# Sequence changes in an antibody Fv against FMN-dependent NADPH-azoreductase

The target was FMN-dependent NADPH-azoreductase: MKNVLFIYGSLREQSSSKALTLALADRLGDQCIVTIAQIGDLPHFNSDIERNGAVTTFVDQIAAADGIVIVTPEYNYSVPGPLKNAIDWASRPALNSVFKGKPVFVISVSAGALGGVRAQAHLKYILNGMLAQVYPAPEIVVAHSIAAVEDGIFANVATLDFAAENLSGFFDVLDAREAAPE

The starting Fv, with heavy (H:) and light (L:) chains each numbered sequentially, was: VH: EVQLVESGGGLVKPGGSLRLSCAASGFDIEVHFMHWVRQTPEKRLEWVATIRANPSNTYFPDSVKGRFTISRDNAKNSLYLQMNSLRAEDTAVYYCARNGFPFGPSKPYGDLVWGQGTTVTVSS VL: DIVMTQTPLSLSVTPGQPASISCKSSQRVVYKDGRNLLNWYLQKPGQSPQLLIYYASNRASGVPDRFSGSGSGTDFTLKISRVEAEDVGVYYCMQRLGTSFTFGGGTKVEIK

Computed backbone of the complex, before any changes:
């Protein structure tokens, strides 16, 4: 059973990216060992300061994962600051970080009609620059995502089914790998 | 810094009920899969409950299904095991555990994060 | 349910001598990717169980190299090349295929 790290890009208590992440993790929990990253306690990236325990934990989670699922909202045409900050901590050393060779599946959400497609494109660009293995799939963009959340639970079954089906394809690729790349 | 501390164990008569608590620190219980595992006096380890991120997603082995309920309180960062219709074979040390794969120099052991255990004795 | 059978139930070992513990599963515990979903734990007296070996043969961080795991499919072995006093406790194998996980019956290791 593969170790899969789920990362969501919002700190909001009532967040559609959090709700979708947790719903996907629950649905796929029979197919992988689920870990969910917590990025809210990470300090602002600053190369002058030492890593704290939260940074060390996050970097170790990426290093140990066989695959990563990132669900990002779109803030101002791009990835949220907290998510970018988490990536900045984990992107060291350059071109030889824990992201190098790491399989990554990207999903985006937004309140609007475009479903965070620009944030998804930016995140894929960032991940490719760090030599991650961004999984090639049909784009999963979740438009009008706030309406899909009821009491913190992501309730749009059709969207969950579609995302879970595409993630099963990603998991098949993870399962087919004979040697876990670093 | 990650800690799980169980409480609420004790002596109870067959047919009785007991509620165990597990206080979590160093992480948010809300976003993790949580488990209860028990150790019998014969030193056998048995999984008894799981709760996922959606608290309605709960799982149990047949030996306790219908008698035990798992829940959590995210505001108190705590996990609970409600045990009803207790039998002598439920006598055990009960551990709560978190799902995960924390590898690294600060975590020398674990694909599960284990608590300290609380003792439940069921006898007349 | 997958049944995990450990042998022996106890070992009494002279310090510095090797020890070997067998674990057999009632079903294959091999995942699609070829990994054996079989872990080994040590519970030292007064402590909670701690992971020694994951995926049948990989040592967990901080575990001495005198511990080694081998086997595949249904038959697995934990070896301790030279038993030390700190190795006393109960050893468990565990499988984690699917939503449930089951443990072997345990092997108590004592020093003569």
């Amino acid at each position: 059973m593969k170790n899969v790290l789920f990362i969501y890009g919002s700190l909001r208590e009532q967040s559609s990216s959090k709700a979708l992440t947790l719903a996907l993790a629950d649905r796929l929990g029979d197919q992988c060992i689920v870990t969910i990253a917590q990025i809210g306690d990470l300090p602002h990236f600053n190369s002058d300061i030492e890593r704290n325990g939260a940074v060390t934990t996050f970097v170790d989670q990426i290093a140990a994962a066989d695959g990563i699922v990132i669900v990002t909202p779109e803030y101002n045409y791009s990835v949220p600051g907290p998510l970018k900050n988490a990536i900045d901590w984990a992107s060291r050393p350059a071109l030889n970080s824990v992201f190098k060779g790491k399989p990554v599946f990207v999903i985006s959400v937004s309140a609007g009609a475009l479903g965070g497609v620009r944030a998804q494109a930016h995140l894929k660009y960032i991940l490719n620059g760090m030599l991650a293995q961004v999984y090639p799939a049909p784009e999963i963009v979740v438009a009008h995502s706030i309406a899909a959340v009821e009491d913190g639970i992501f309730a749009n079954v059709a969207t969950l089914d579609f995302a879970a089906e595409n993630l099963s394809g990603f998991f098949d690729v993870l399962d087919a790998r004979e040697a876990a790349p670093e | 810094e990650v800690q799980l501390v169980e409480s609420g164990g004790g002596l109870v008569k067959p047919g009785g009920s007991l509620r165990l608590s597990c206080a979590a620190s160093g992480f948010d219980i809300e976003v993790h899969f949580m488990h209860w595992v028990r150790q019998t006096p014969e030193k056998r380890l048995e999984w008894v409950a799981t709760i996922r991120a959606n608290p309605s997603n709960t799982y149990f082995p047949d030996s306790v299904k219908g008698r035990f309920t798992i829940s959590r309180d995210n505001a108190k960062n705590s996990l609970y095991l409600q045990m009803n219709s207790l039998r002598a074979e439920d006598t055990a040390v009960y551990y709560c555990a978190r799902n995960g794969f924390p590898f690294g120099p600060s975590k020398p052991y674990g694909d599960l994060v284990w608590g300290q255990g609380t003792t439940v004795t069921v006898s007349s | 349910d997958i049944v995990m059978t450990q042998t022996p139930l106890s070992l009494s070992v002279t310090p510095g001598q090797p020890a070997s513990i067998s674990c057999k599963s009632s079903q294959r515990v091999v995942y699609k990717d070829g990994r054996n979903l079989l872990n080994w734990y040590l519970q030292k007296p007064g402590q909670s169980p701690q992971l020694l070996i994951y995926y049948a043969s990989n040592r967990a961080s901080g575990v001495p190299d005198r511990f080694s795991g081998s086997g595949s499919g249904t038959d697995f072995t934990l070896k301790i090349s030279r038993v030390e006093a700190e190795d006393v406790g109960v050893y468990y194998c565990m499988q984690r295929l699917g939503t449930s996980f089951t443990f072997g019956g345990g092997t108590k290791v004592e020093i003569k």

All structures, and the effect of every change, were inferred from a model's predictions rather than measured.

1. Changing L:tyrosine 31 to phenylalanine and L:arginine 96 to tyrosine gave a large predicted loss against the starting design. In CDR-L1, L:Tyr31 had rested against target Met1 and Asp175 and hydrogen-bonded to the latter, while L:Arg96 in CDR-L3 had no consistent target contact. The model could not place the variant reliably, so the contacts did not reveal which change was responsible.

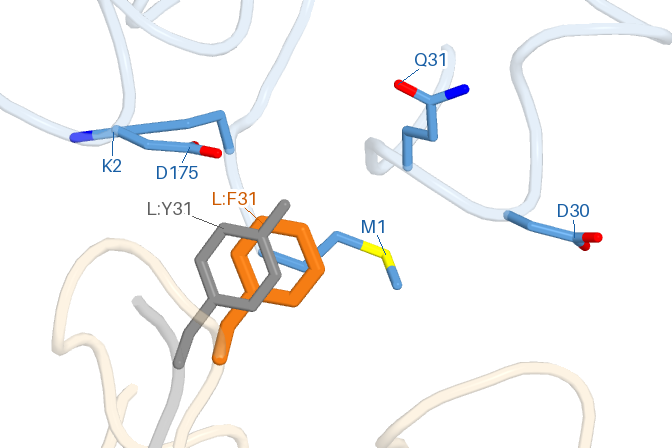
L:tyrosine 31 (gray) to phenylalanine (orange), laid onto the earlier pose, with target Met1, Gln31 and Asp175 in blue. Dashes in these pictures mark polar contacts in a single prediction; some don't hold up in repeat predictions, and the text doesn't count them.

2. With L:tyrosine 31 to leucine and L:arginine 35 to lysine, both in CDR-L1, the variant ranked higher and became the current lead. Leucine stayed against target Met1 but gave up Asp175. Lysine preserved the salt bridge to target Asp66, remained near the like-charged Lys2, and lost a hydrogen bond to the Met1 backbone. Elsewhere, H:Phe33 gained packing against target Ala25 and Asp26, so the benefit may have come from how the whole Fv sat.

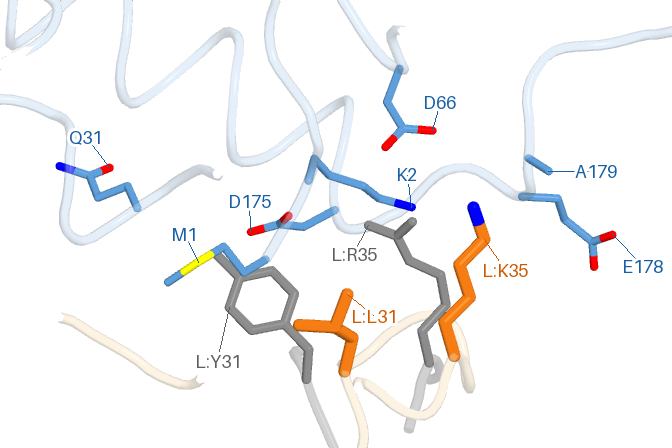
L:tyrosine 31 to leucine and L:arginine 35 to lysine, with target Met1, Lys2, Asp66 and Asp175.

3. Changing H:histidine 32 to threonine and H:aspartate 111 to asparagine made a far poorer predicted binder. H:His32 in CDR-H1 had touched target Ile36 and hydrogen-bonded to Gln38. H:Asp111 had no regular target partner, though it may have helped shape CDR-H3. No dependable pose emerged, and the two changes could not be separated.

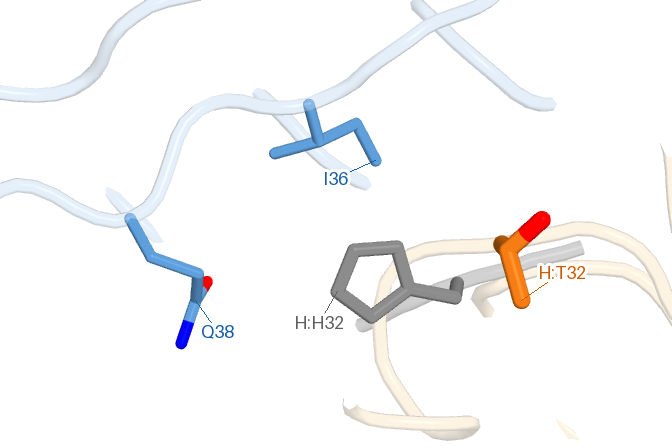
H:histidine 32 to threonine, with target Ile36 and Gln38.

4. The variant carrying H:phenylalanine 33 to valine and L:arginine 96 to serine was much less likely to bind, by the model, and its placement was uncertain. The H:Phe33 ring in CDR-H1 had covered target Ala25, Asp26, Gly29 and Val34, a surface that valine may be too small to span. L:Arg96 had only grazed target Met1 and Ile33, but it was also replaced in variant 1, so a structural role was possible.

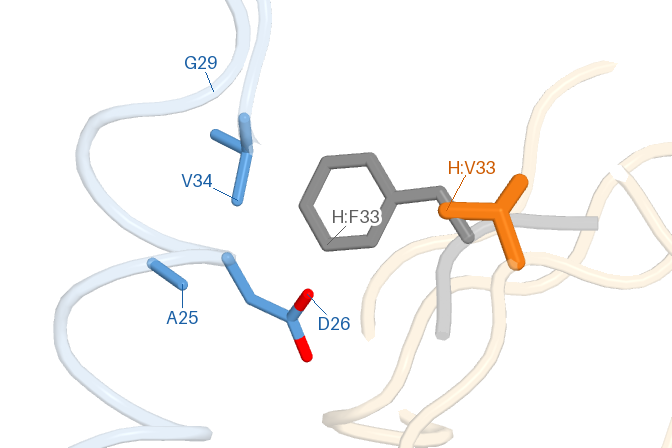
H:phenylalanine 33 to valine, with target Ala25, Asp26, Gly29 and Val34.

5. Pairing H:phenylalanine 33 to tyrosine with H:tyrosine 109 to leucine ranked far lower than the current lead. Tyrosine added a hydroxyl to a ring lying against target Gly29 and Val34, where room may have been limited. Leucine removed a CDR-H3 ring that had leaned on target Ala64. Without a trustworthy pose, either explanation remained open.

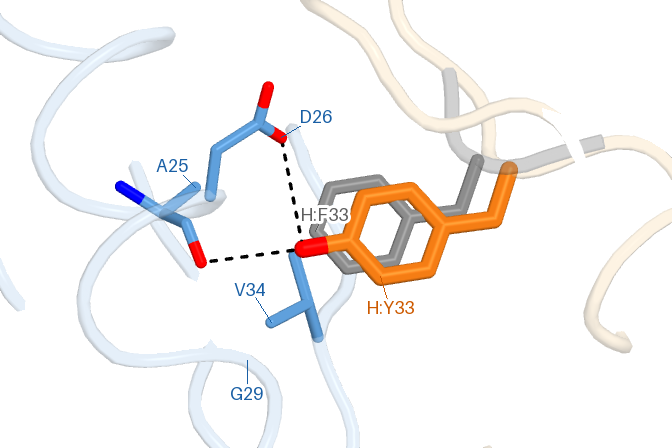
H:phenylalanine 33 to tyrosine, with target Ala25, Asp26, Gly29 and Val34.

6. Changing H:alanine 53 to leucine and L:threonine 99 to serine brought a predicted gain, and both were carried forward. In CDR-H2, alanine had packed only against target Leu22. Leucine also reached Ala25, Asp26 and Ile36, keeping the backbone hydrogen bond to Asp26. The pose shifted: H:Glu30 met target Leu22 and H:Phe103 met Asp60, while H:His32 lost its bond to Gln38. Since L:Ser99 merely brushed target Asp30, as threonine had, fuller hydrophobic packing was the likelier cause, though it was not isolated.

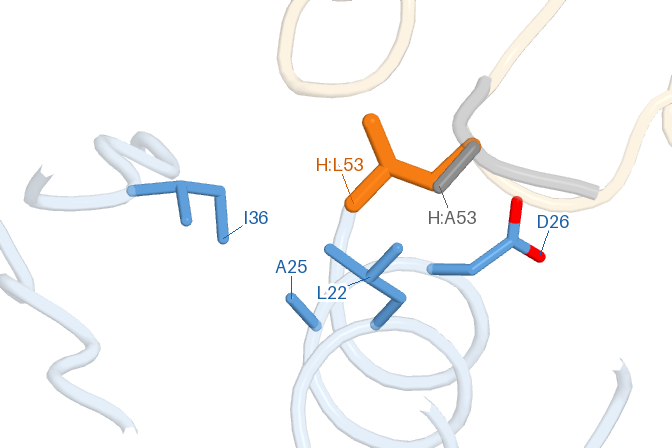
H:alanine 53 to leucine, with target Leu22, Ala25, Asp26 and Ile36.

7. Combining H:valine 31 to aspartate with H:phenylalanine 103 to threonine produced a large predicted loss. H:Val31 had sat against target Ile36 and Gln38. Aspartate hydrogen-bonded to Gln38 but put a charge beside the nonpolar Ile36, where shedding water would probably be costly. In CDR-H3, threonine gave up the ring's contacts with target Asp60, Gln61 and Ala64. H:Lys107 gained a salt bridge to target Asp66, but H:Asp28, H:Glu30 and H:Leu53 all lost contacts.

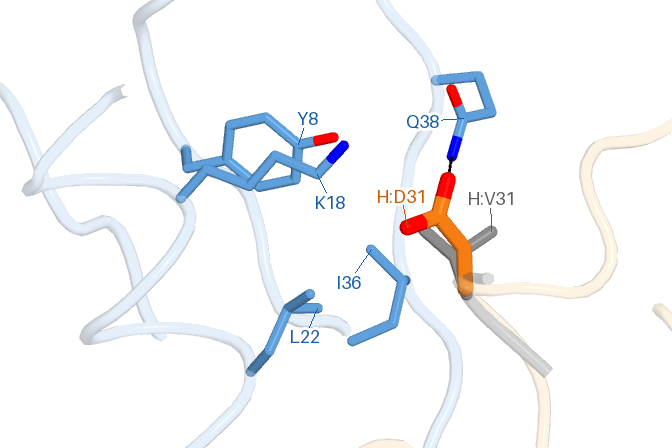
H:valine 31 to aspartate, with target Leu22, Ile36 and Gln38.

8. Changing H:valine 31 to phenylalanine and H:arginine 52 to lysine left the ranking about level, and the current lead stayed. The ring extended valine's reach to target Tyr8, Lys18 and Leu22. Lysine kept arginine's salt bridge to target Asp30 and its bond to the Asp26 backbone, but no longer covered Gly29. Neighbouring contacts also fell away, including the bond from H:Asp28 to target Gln38, so gains and losses may have cancelled.

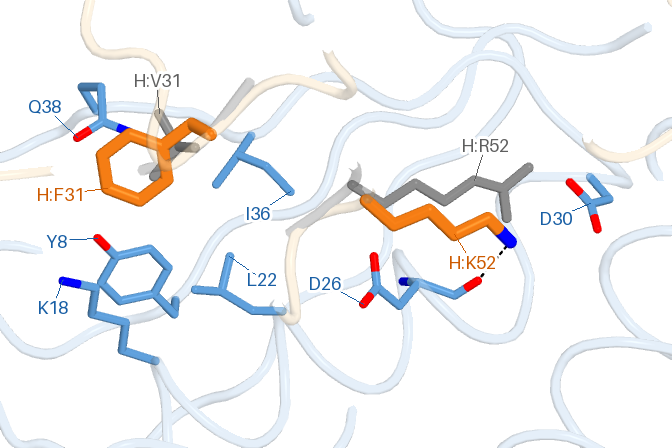
H:valine 31 to phenylalanine and H:arginine 52 to lysine, with target Tyr8, Leu22, Asp26 and Asp30.

9. With H:phenylalanine 101 to valine and L:leucine 31 to tyrosine, the Fv was a better predicted binder and became the current lead. Valine gave up the CDR-H3 contact with target Thr35. The restored tyrosine still lay against target Met1, but it now touched Gln31 and hydrogen-bonded to its backbone, instead of reaching Asp175 as at the start. Next door, L:Lys32 gained a salt bridge to target Asp172. A better-seated CDR-L1 was a plausible reason, and either change could have contributed.

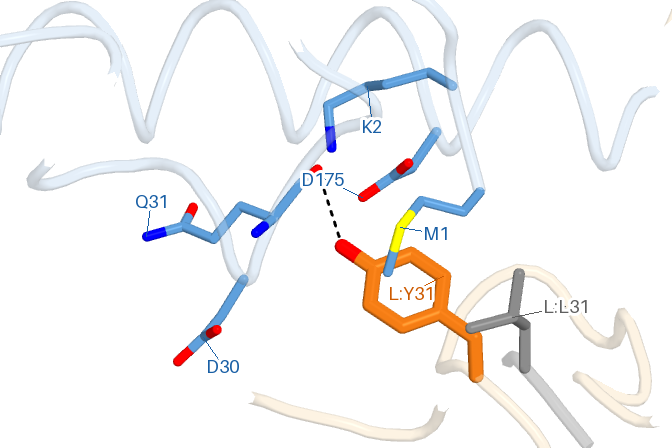
L:leucine 31 to tyrosine, with target Met1, Gln31 and Asp175.

10. Changing H:valine 31 to phenylalanine and H:histidine 32 to valine made no clear predicted difference, and neither was kept. The ring again added target Tyr8, Lys18 and Leu22, while H:Asp28 again lost its bond to Gln38 and H:Glu30 its packing on Leu22. Extra bulk here seemed to trade one contact for another. Neither H:His32 nor its replacement held the target in this pose.

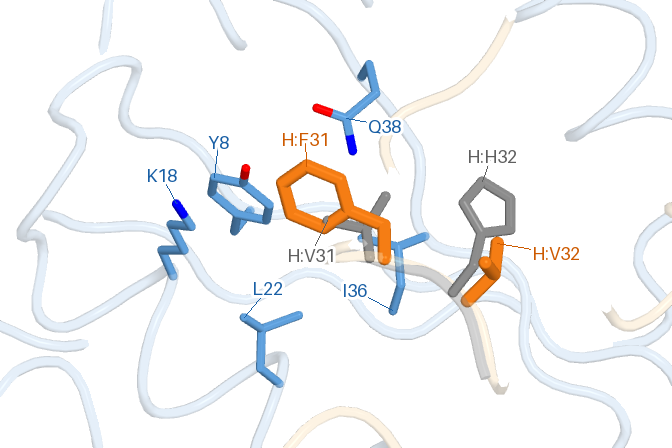
H:valine 31 to phenylalanine and H:histidine 32 to valine, with target Tyr8, Lys18, Leu22, Ile36 and Gln38.

11. The variant with H:aspartate 28 to histidine and H:proline 102 to asparagine ranked alongside the current lead and did not replace it. Histidine lost the CDR-H1 hydrogen bond to target Gln38. Asparagine kept proline's packing against target Asn3 and Ile33 and added hydrogen bonds to Asn3 and Thr35, while H:Lys107 reached Ala64. Such bonds replace bonds to water, which may explain why they brought no net benefit.

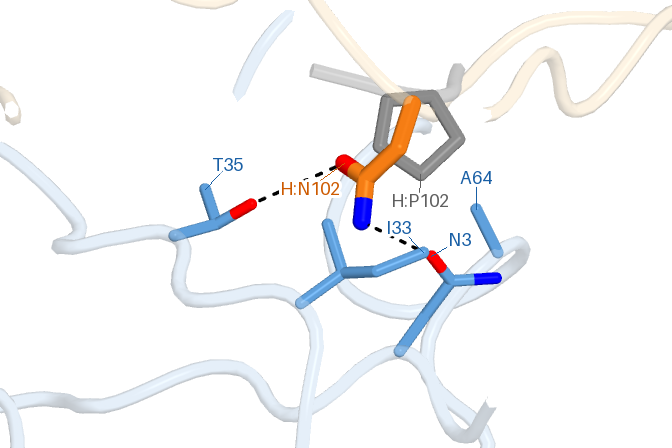
H:proline 102 to asparagine, with target Asn3, Ile33, Thr35 and Ala64.

12. Changing H:phenylalanine 33 to tyrosine and L:tyrosine 31 to asparagine made binding less likely, by the model. H:Tyr33 only skimmed target Gly29 and Val34, where phenylalanine had packed. The short L:Asn31 lost target Gln31 and scarcely reached Met1, and its neighbours L:Lys32 and L:Asp33 lost their bonds to Asp172 and the Met1 backbone. Both sites loosened, so both changes may have mattered.

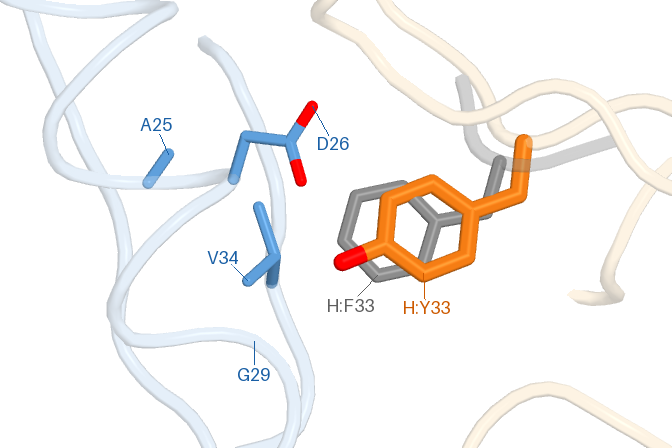
H:phenylalanine 33 to tyrosine, beside target Ala25, Asp26, Gly29 and Val34.

13. Together, L:tyrosine 31 to methionine and L:aspartate 33 to histidine ranked lower. Methionine held target Met1 but not Gln31. Histidine packed against target Asp175 and removed a close pairing of negative charges, yet it forfeited aspartate's hydrogen bond to the Met1 backbone. Relieving that repulsion apparently did not repay the lost contacts.

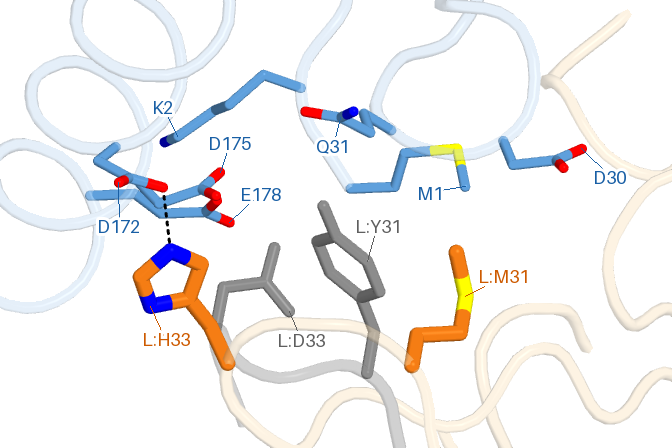
L:tyrosine 31 to methionine and L:aspartate 33 to histidine, with target Met1, Gln31 and Asp175.

14. Changing H:asparagine 57 to alanine and L:tyrosine 31 to glutamine gave a much poorer predicted binder. Alanine could not make the CDR-H2 hydrogen bond to target Asp26, and glutamine kept Met1 but lost Gln31. Although H:Arg52 gained a salt bridge to target Asp26, it and H:Phe33 came off Gly29, and L:Lys32 lost its bridge to Asp172. Weakening both chains' contacts at once may account for the size of the drop.

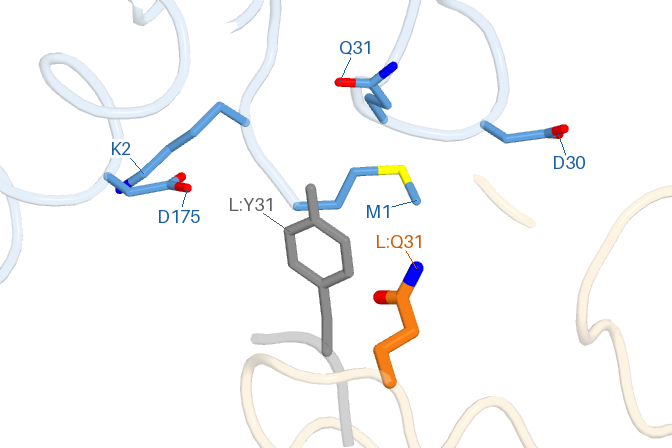
L:tyrosine 31 to glutamine, with target Met1, Gln31 and Asp175.

15. With H:glutamate 30 to glutamine and L:glycine 98 to arginine, the prediction was essentially unchanged, and the current lead remained. Glutamine swapped a salt bridge to target Lys18 for a hydrogen bond and left Leu22, but it also removed a negative charge near Glu13, perhaps an even exchange. In CDR-L3, arginine made only glancing contact with target Asp30, as glycine had.

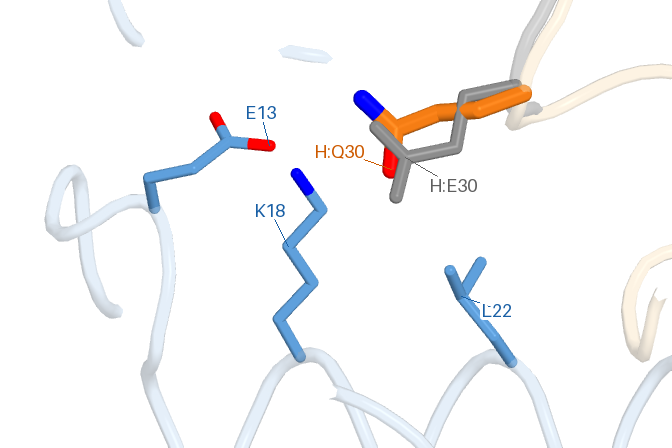
H:glutamate 30 to glutamine, with target Glu13, Lys18 and Leu22.

16. Changing H:asparagine 57 to aspartate and L:tyrosine 31 to phenylalanine ranked about the same, so neither was adopted. Aspartate still lay against target Asp26, with a like charge in place of the hydrogen bond. Phenylalanine lost the bond to the target Gln31 backbone but still covered Met1 and Gln31, and H:Tyr109 gained contact with Met1. This suggested that the ring of L:Tyr31 mattered more than its hydroxyl.

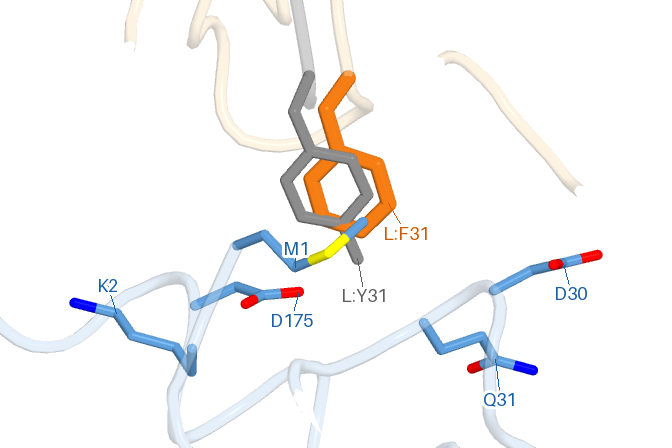
L:tyrosine 31 to phenylalanine, with target Met1, Gln31 and Asp175.

17. Combining H:phenylalanine 103 to threonine with L:tyrosine 31 to phenylalanine yielded a predicted gain, and the variant became the current lead. L:Phe31 again covered target Met1 and Gln31. Threonine largely withdrew from target Asp60 and Gln61, while other CDR-H3 residues engaged: H:Pro102 met Ala64, H:Pro105 met Ala63, and the H:Pro108 backbone hydrogen-bonded to Asn3. The smaller side chain may have let the loop settle. Both changes had earlier appeared in large losses, which cast suspicion on their partners, L:Tyr96 and H:Asp31, although the surrounding sequence had changed too.

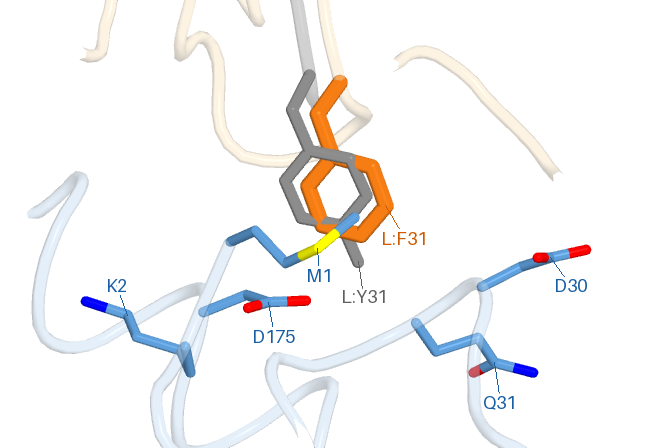
L:tyrosine 31 to phenylalanine, beside target Met1, Lys2, Asp30, Gln31 and Asp175.

Variant 17 was the best overall and ranked far higher than the start. It carried H:Leu53, H:Val101, H:Thr103, L:Phe31, L:Lys35 and L:Ser99.

Its sequence was: VH: EVQLVESGGGLVKPGGSLRLSCAASGFDIEVHFMHWVRQTPEKRLEWVATIRLNPSNTYFPDSVKGRFTISRDNAKNSLYLQMNSLRAEDTAVYYCARNGVPTGPSKPYGDLVWGQGTTVTVSS VL: DIVMTQTPLSLSVTPGQPASISCKSSQRVVFKDGKNLLNWYLQKPGQSPQLLIYYASNRASGVPDRFSGSGSGTDFTLKISRVEAEDVGVYYCMQRLGSSFTFGGGTKVEIK

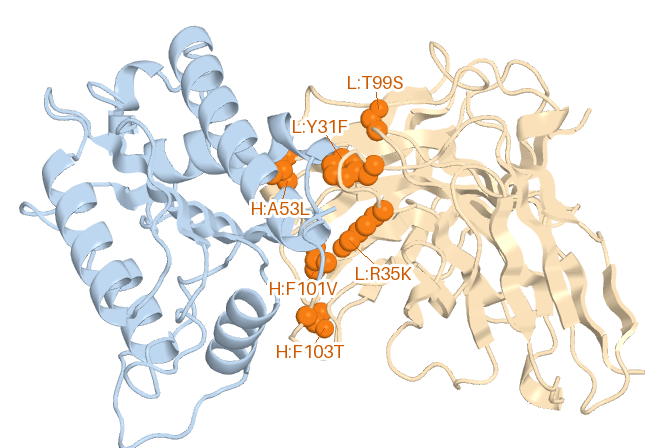
The final complex, with the target pale blue, the binder pale orange and side chains that differ from the start as orange spheres.

On the heavy chain, the predictions favored nonpolar packing bordered by polar contacts. H:Leu53 spanned target Leu22, Ala25 and Ile36, H:Phe33 covered Gly29 and Val34, and H:Val31 touched Ile36, with no clear benefit from a larger ring. Around them, H:Arg52 and H:Asn57 engaged target Asp26, H:Arg52 paired with Asp30, and H:Glu30 paired with Lys18. In CDR-H3, the favored design had the smaller H:Val101 and H:Thr103, with prolines meeting target Asn3, Ala63 and Ala64.

On the light chain, the later predictions favored an aromatic ring, L:Phe31 or L:Tyr31, across target Met1 and Gln31. L:Asp33 and L:Tyr55 hydrogen-bonded to the Met1 backbone, while L:Lys32 and L:Lys35 supplied positive charges for target Asp172 and Glu178.

Because every change came paired with another, the cautions were tentative. The predictions argued against a negative charge in place of H:Val31, a smaller or hydroxyl-bearing substitute for H:Phe33, replacing L:Arg96, and giving up the CDR-L1 ring once it lay against target Gln31.